The target is an acylphosphatase from Planctomycetia.

Target sequence: MIRRDVIYRGRVQGVGFRWTTNHIAKNFDVNGTVENRTDGTVYLVVEGQLEEVDAFMLAIKGRMKNNIKDVSVTDSTSSGNFGDFRVNY

Starting minibinder: MTAEEIELYRLLIRTIRALERRDRARARRIYRELRSLAERLAREGDPGSPTALRHREMARELLEYPREKFRDDPEIMAVVREIAA

A model of the two together, with the target as the first chain:
């Protein structure tokens, strides 16, 4: 089980990014949250098995590639603090 | 997303991991599975429908992704060129 803290930069707020991420997450065995930050970025926390998290993030990239200009990823060991995937509004 | 669309992403990631491990035989086998599924989805459904257009774009993007990811790794790129041929 791994954890990723991901910051998406670009035209990522006000474009359905959080909804799209949450919708995609329902198809993968992942938990976590996605939220807008006041600096205009989208912050994703995702936990799961490495290959599931990789596939999930690749699906996000596929759907939002024209909106994403930069991605920062911090890898860590899963905390186990999430029981589902949800949007933080 | 359908189960088959999800499987495309899983097969691609498995291909990538096999390439990173230099496991040429596994990478070739899994890439062939990915290509077979992607091409079938690209041919199915009503031409011009949103789903058909999405599947054709997915096939193009996912089958080319290993070339994009490993463009700066000549050793892996030699394998990518072989398995994608």
């Amino acid at each position: 089980m791994i954890r990723r803290d991901v910051i998406y930069r670009g035209r990522v707020q006000g474009v359905g990014f959080r909804w799209t991420t949450n919708h995609i997450a329902k198809n993968f065995d992942v938990n976590g949250t996605v939220e807008n930050r006041t600096d205009g970025t989208v912050y994703l926390v995702v936990e799961g098995q490495l290959e599931e998290v990789d596939a999930f993030m690749l699906a996000i990239k596929g759907r939002m590639k024209n909106n994403i200009k930069d991605v920062s990823v911090t890898d860590s060991t899963s905390s186990g603090n999430f029981g589902d995937f949800r949007v933080n509004y | 997303m359908t189960a088959e669309e999800i499987e495309l992403y899983r097969l691609l990631i498995r291909t990538i991991r096999a390439l990173e491990r230099r496991d040429r035989a596994r990478a070739r086998r899994i890439y062939r599975e990915l290509r077979s599924l992607a091409e079938r989805l690209a041919r199915e459904g009503d031409p011009g429908s949103p789903t058909a257009l999405r599947h054709r774009e997915m096939a193009r993007e996912l089958l080319e992704y290993p070339r994009e990811k490993f463009r700066d790794d000549p050793e892996i790129m030699a394998v990518v060129r072989e398995i994608a041929a």

All structures and outcomes here are computed, with a model's rating of the interface standing in for measured binding.

## Round 1: Arg14

Binder Arg14, in helix 1, only grazes target Glu51. What follows from changing arginine 14 to proline?

Result: Predicted affinity decreases. Pro14 makes no lasting target contact. Proline lacks a backbone NH, so it probably disturbs the helix that carries most of the interface.

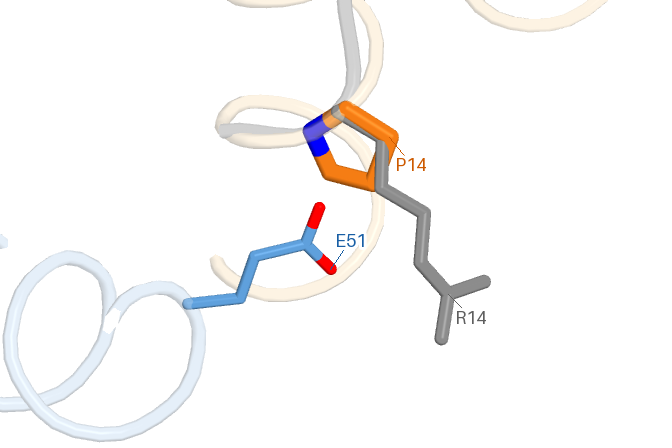
Arginine 14 to proline beside target Glu51, with the old side chain gray, the new one orange and target residues blue. The close-ups each come from a single predicted structure, whose polar contacts are dashed; the text counts only contacts that most of the models share.

## Round 2: Thr15 and Glu61

Binder Thr15, in helix 1, has no regular target contact, while Glu61, in helix 3, brushes target Lys65. How do threonine 15 to valine and glutamate 61 to aspartate fare together?

Result: Predicted binding is improved, and both edits enter the baseline. Val15 stays out of the interface, but Asp61 forms a salt bridge with target Lys65. The shorter acid may place its charge better, though neither edit is tested alone.

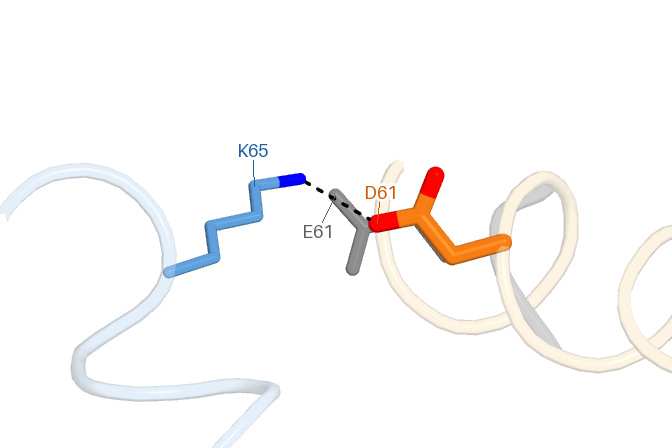
Glutamate 61 to aspartate, with target Lys65.

## Round 3: Glu57 and Tyr65

In binder helix 3, Glu57 forms a salt bridge with target Lys65, and Tyr65 rests against target Leu58. What happens with glutamate 57 to aspartate plus tyrosine 65 to methionine?

Result: The pair is inferior by the score. Met65 still meets Leu58, but Asp57 loses the salt bridge. Either the acid's shorter reach or the missing aromatic ring could be responsible.

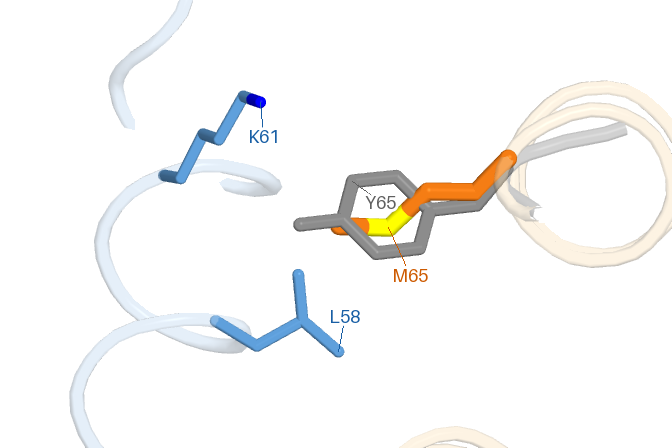
Tyrosine 65 to methionine, with target Leu58 and Lys61.

## Round 4: Ile6

Binder Ile6, early in helix 1, lies against target Asn27 and Phe28. What does isoleucine 6 to arginine do?

Result: Predicted affinity falls sharply. Arg6 keeps both contacts and hydrogen-bonds to the Asn27 backbone, while binder Met1 trades target Ala59 for Asn27 and Phe28. The new bond probably cannot repay the cost of holding a long, charged side chain against Phe28.

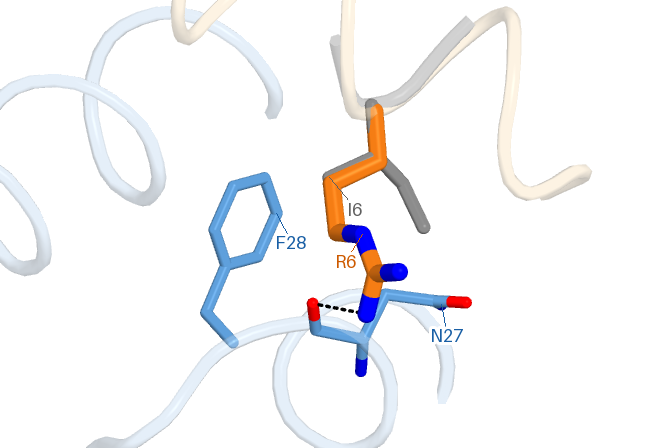
Isoleucine 6 to arginine, with target Asn27 and Phe28.

## Round 5: Ile6

With binder Ile6 still against target Asn27 and Phe28, how does isoleucine 6 to valine compare?

Result: Predicted affinity increases, and Val6 joins the baseline. It touches the same residues, although binder Met1 loses target Ala59. The contacts do not explain the gain, but a smaller nonpolar group may fit more comfortably.

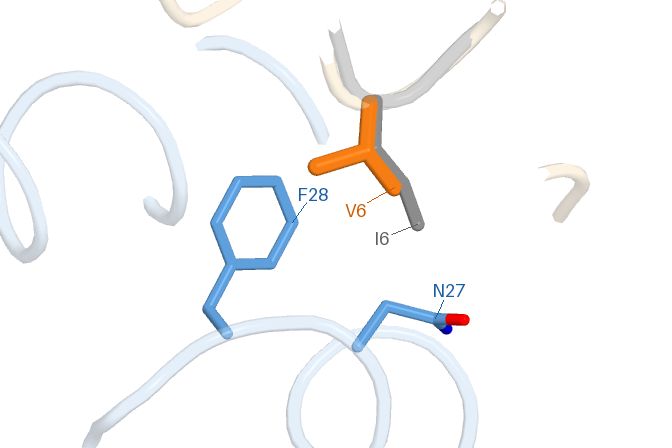
Isoleucine 6 to valine, with target Asn27 and Phe28.

## Round 6: Val6

Binder Val6 now sits on target Asn27 and Phe28. What is the effect of valine 6 to aspartate?

Result: Predicted binding is greatly reduced. Asp6 leaves Phe28 and hardly reaches Asn27. The binder shifts: its Tyr9 and Ile13 move onto Phe28, while its Met1 and Leu12 lose target Ile24 and Leu58, respectively. Both charges fare poorly here, suggesting that this site favors a compact hydrophobic side chain.

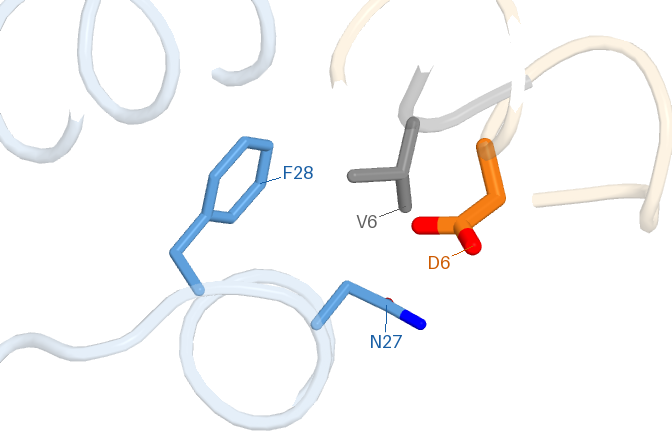
Valine 6 to aspartate, with target Asn27 and Phe28.

## Round 7: Glu75

Binder Glu75, in helix 4, has no steady partner on the target. Does glutamate 75 to arginine matter?

Result: Predicted binding is essentially unchanged, so the baseline stands. Arg75 also stays off the target, which probably explains the tolerance. Elsewhere, binder Met1 gains a backbone hydrogen bond with target His23, and binder Glu5 pairs with target Arg63, to no evident benefit.

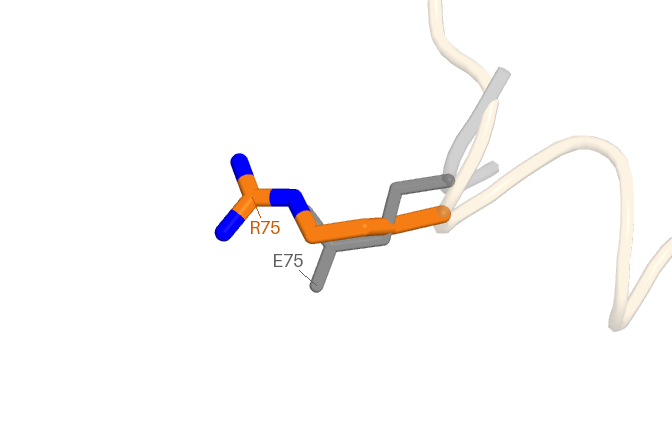
Glutamate 75 to arginine, with no target residue near enough to draw.

## Round 8: Tyr9 and Ile13

In binder helix 1, Tyr9 covers target Leu58 and Ala59, and Ile13 nestles among target Glu51, Asp54, Ala55 and Leu58. What comes of tyrosine 9 to isoleucine with isoleucine 13 to histidine?

Result: This variant is far inferior by the score. Ile9 swaps Leu58 for Ala55. His13 hydrogen-bonds to Asp54 but gives up Glu51 and Ala55. Poorer nonpolar packing may outweigh the new bond, though the edits' shares cannot be separated.

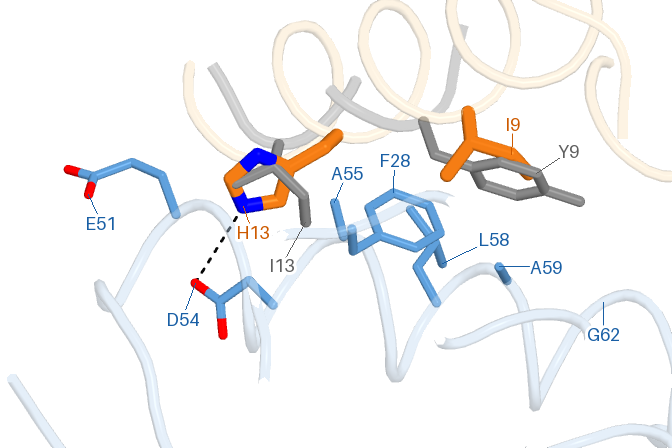
Tyrosine 9 to isoleucine and isoleucine 13 to histidine, with target residues including Asp54, Ala55, Leu58 and Ala59.

## Round 9: Tyr9 and Arg10

Next to binder Tyr9, which lies over target Leu58 and Ala59, Arg10 forms a salt bridge with target Glu52. How does tyrosine 9 to isoleucine fare alongside arginine 10 to glutamate?

Result: Predicted affinity drops steeply. The model cannot place the binder reliably, so new contacts are unknown. Glu10 would plausibly repel Glu52, and losing the tyrosine ring may add to the cost.

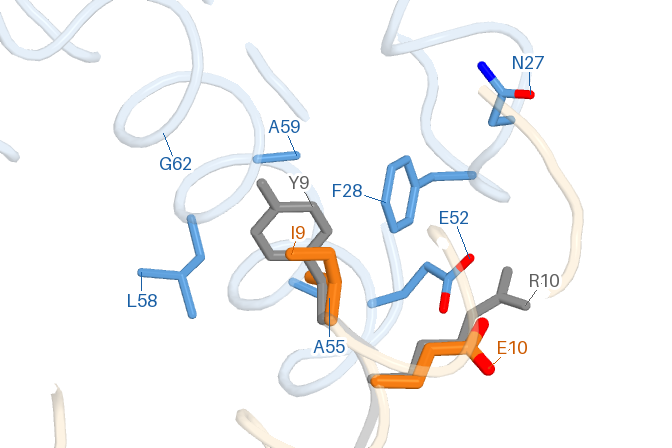
Tyrosine 9 to isoleucine and arginine 10 to glutamate, overlaid on the baseline's pose, with target residues including Glu52, Leu58 and Ala59.

## Round 10: Glu64

Binder Glu64, in helix 3, makes no consistent target contact. What does glutamate 64 to glycine change?

Result: The score is about level, and the edit is not kept. Gly64 has no target partner either, and the salt bridge from binder Glu5 to target Arg63 reappears. Glycine tends to destabilize helices, but no penalty shows here.

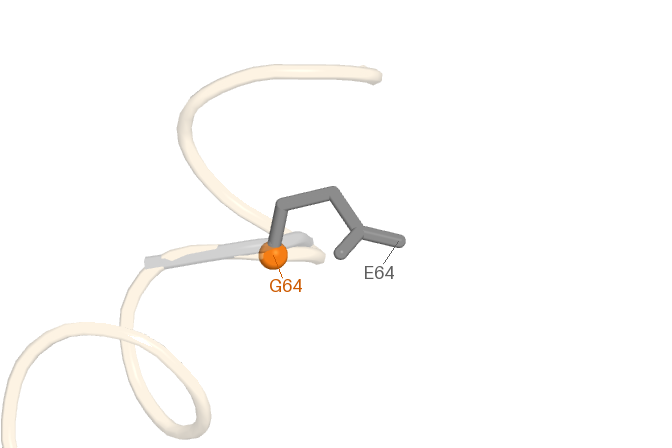
Glutamate 64 to glycine, with no target residue in drawing range.

## Round 11: Val80

Binder Val80, in helix 4, lies outside the interface. What about valine 80 to alanine?

Result: Predicted affinity holds roughly steady, leaving the baseline as it is. Ala80 remains clear of the target, so its size probably matters little there. The backbone hydrogen bond between binder Met1 and target His23 returns, again without clear gain.

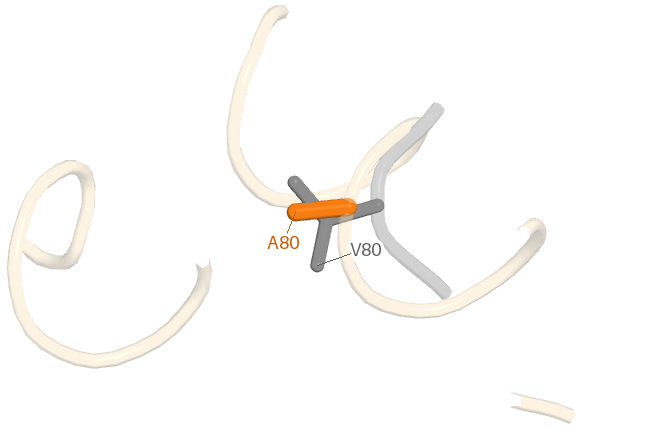
Valine 80 to alanine, with no target residue close enough to show.

## Round 12: Ile13

Binder Ile13 contacts Glu51, Asp54, Ala55 and Leu58 along one target helix. How does isoleucine 13 to phenylalanine perform?

Result: Predicted binding is much reduced, and no dependable binding arrangement emerges. Phenylalanine is also hydrophobic, so the likely problem is shape: its rigid ring may not fit between the helices.

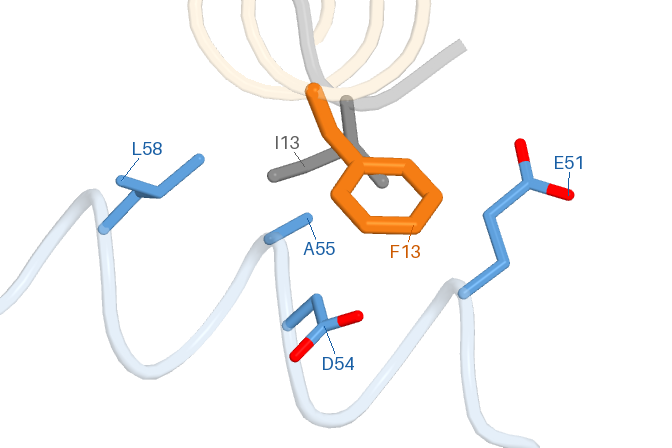
Isoleucine 13 to phenylalanine, with target Glu51, Asp54, Ala55 and Leu58.

## Round 13: Ile13

At that same site, among target Glu51, Asp54, Ala55 and Leu58, what follows from the binder edit isoleucine 13 to tyrosine?

Result: There is a large decrease in predicted affinity. Tyr13 retains only Glu51 and Asp54. Binder Arg14 gains a salt bridge with Glu51, while binder Arg17 loses its own with Asp54. As with histidine and phenylalanine, a ring seems unable to settle near Ala55.

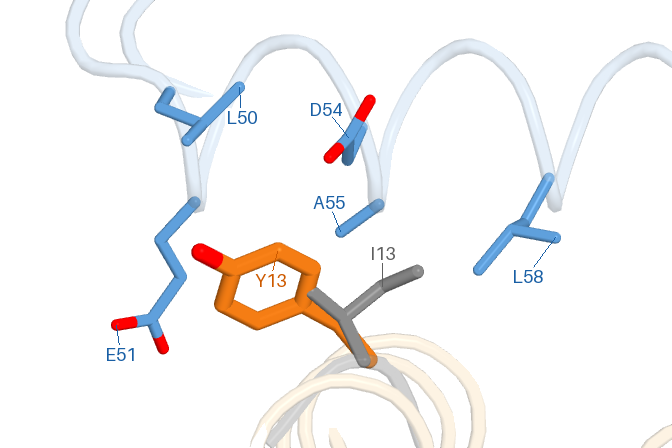
Isoleucine 13 to tyrosine, with target Leu50, Glu51, Asp54, Ala55 and Leu58.

## Round 14: Tyr9 and Ile13

Binder Tyr9 touches target Leu58 and Ala59, and Ile13 spans target Glu51, Asp54, Ala55 and Leu58. What do tyrosine 9 to glutamine and isoleucine 13 to valine do together?

Result: By the score, the pair is markedly inferior. Gln9 meets target Phe28, Ala55 and Ala59, and Val13 keeps Glu51, Asp54 and Ala55. Neither reaches Leu58. Uncovering that leucine while putting a polar amide on a nonpolar patch may explain the loss.

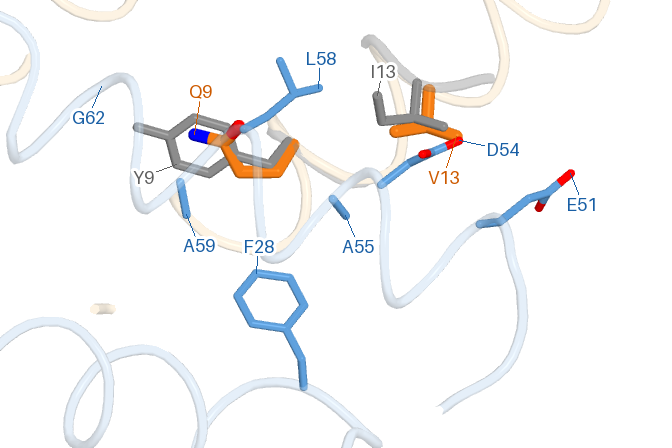
Tyrosine 9 to glutamine and isoleucine 13 to valine, with target residues including Phe28, Ala55, Leu58 and Ala59.

## Round 15: Met1 and Arg10

Binder Met1, in the N-terminal loop, leans on target Ile24, and Arg10 pairs with target Glu52. What happens with methionine 1 to glutamine and arginine 10 to leucine?

Result: Predicted affinity decreases heavily, and the binder's placement becomes uncertain. Leucine cannot form the salt bridge, and glutamine is a more polar partner for Ile24. Either could contribute.

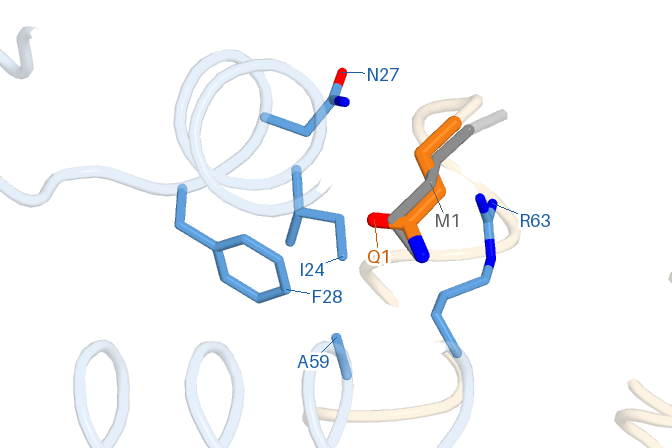
Methionine 1 to glutamine, with target residues including Ile24 and Ala59.

## Round 16: Leu12

Binder Leu12, in helix 1, presses against target Leu58. How does leucine 12 to tyrosine compare?

Result: Predicted binding is reduced. Tyr12 keeps the contact, but neighboring binder Ile13 loses Leu58. The larger ring may disrupt the fit around that leucine.

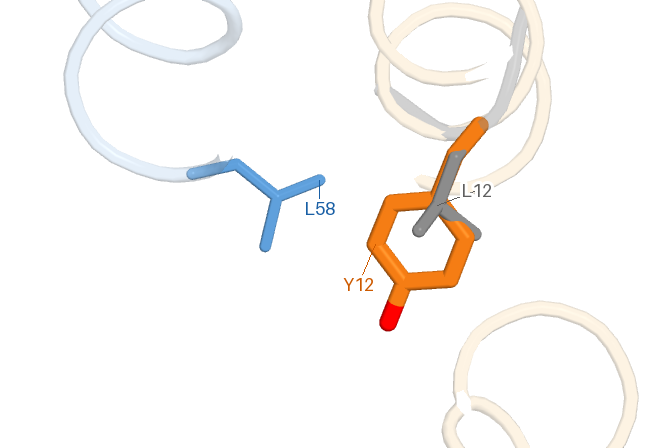
Leucine 12 to tyrosine, with target Leu58.

## Round 17: Tyr9

Binder Tyr9 lies across target Leu58 and Ala59. What does tyrosine 9 to valine do on its own?

Result: The edit is inferior by the score. Val9 touches target Ala55 and Leu58, leaving Ala59 to binder Met1. Valine probably covers this patch less fully than a broad ring, which also fits the losses in rounds with isoleucine or glutamine here.

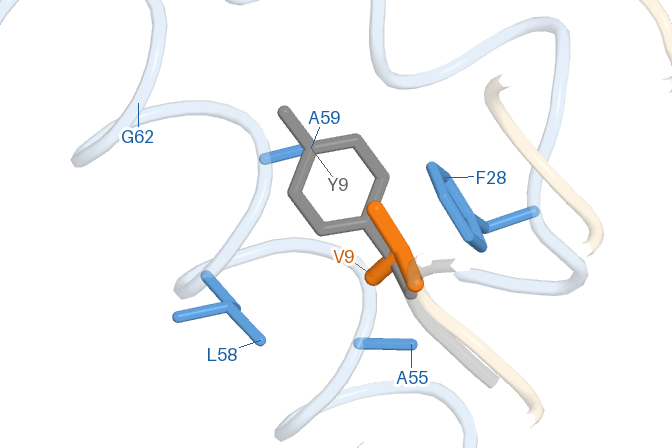
Tyrosine 9 to valine, with target residues including Ala55, Leu58 and Ala59.

## Round 18: Arg10 and Arg14

Binder Arg10 forms its salt bridge with target Glu52, and Arg14 skims target Glu51. How do arginine 10 to tyrosine and arginine 14 to asparagine fare?

Result: Predicted affinity is far lower. Tyr10 hydrogen-bonds to Glu52 and lies against it and target Phe28, Glu51 and Ala55, while Asn14 only skims Glu51. The added packing apparently cannot replace positive charge facing this acidic patch, though neither edit is isolated.

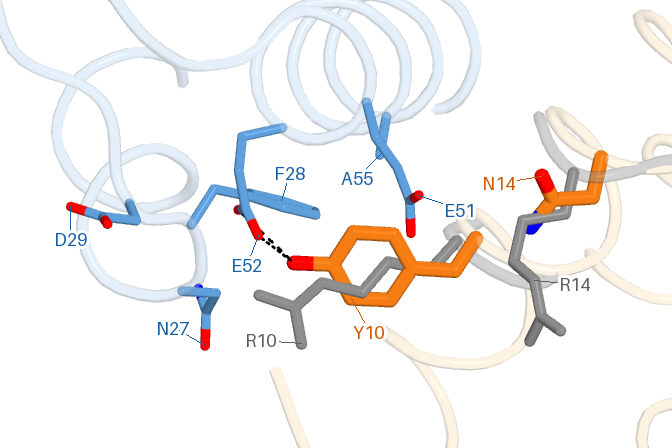
Arginine 10 to tyrosine and arginine 14 to asparagine, with target residues including Phe28, Glu51, Glu52 and Ala55.

## Round 19: Ile13 and Arg17

Binder Ile13 meets target Glu51, Asp54, Ala55 and Leu58. A helical turn later, Arg17 forms a salt bridge with Asp54 but also lies near positively charged target Arg4. What comes of isoleucine 13 to valine with arginine 17 to serine?

Result: Predicted binding is improved, and both edits pass into the baseline. Val13 keeps every partner except Leu58, and Ser17 only brushes Glu51. Relieving repulsion from Arg4 may outweigh the lost salt bridge, or valine may fit better. The tolerance of Val13 here points to Gln9 as the likelier liability in round 14.

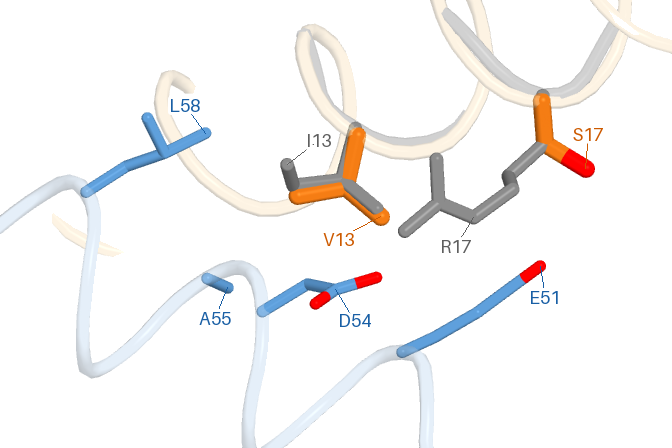
Isoleucine 13 to valine and arginine 17 to serine, with target Glu51, Asp54, Ala55 and Leu58.

## The final design

The round 19 design is the overall best, far superior to the start by the score and with a confidently predicted interface. It carries Val6, Val13, Val15, Ser17 and Asp61.

Final sequence: MTAEEVELYRLLVRVISALERRDRARARRIYRELRSLAERLAREGDPGSPTALRHREMARDLLEYPREKFRDDPEIMAVVREIAA

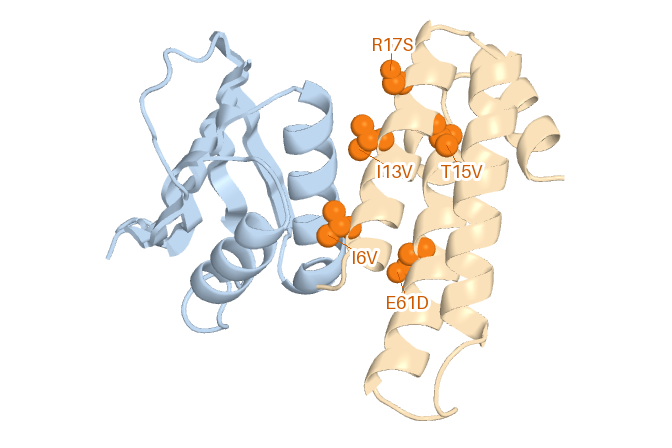
The final complex, with the target pale blue, the binder pale orange and side chains that differ from the start as orange spheres.

## What the target wants

The predictions favor an interface carried mainly by binder helix 1. Position 6 suits a compact hydrophobic residue, best of those tried valine, against target Asn27 and Phe28. Position 9 prefers tyrosine over target Ala55, Leu58 and Ala59, and position 13 takes valine or isoleucine beside Ala55. Leu12 and Tyr65 of the binder help cover Leu58, while its Met1 reaches target Ile24 and Ala59.

Among the charges, the predictions favor keeping binder Arg10 opposite target Glu52, although it is only ever replaced alongside another edit. A small neutral residue appears to suit position 17, near target Arg4. In the final model, binder Glu68 pairs with target Lys61, while the round 2 salt bridge from binder Asp61 is no longer among the main contacts.

The predictions argue against charge at binder position 6, smaller residues at 9, rings at 12 or 13, and proline at 14. Extra hydrogen bonds do not rescue variants that appear to fit poorly, and the edits at binder positions 64, 75 and 80, away from the target, change little.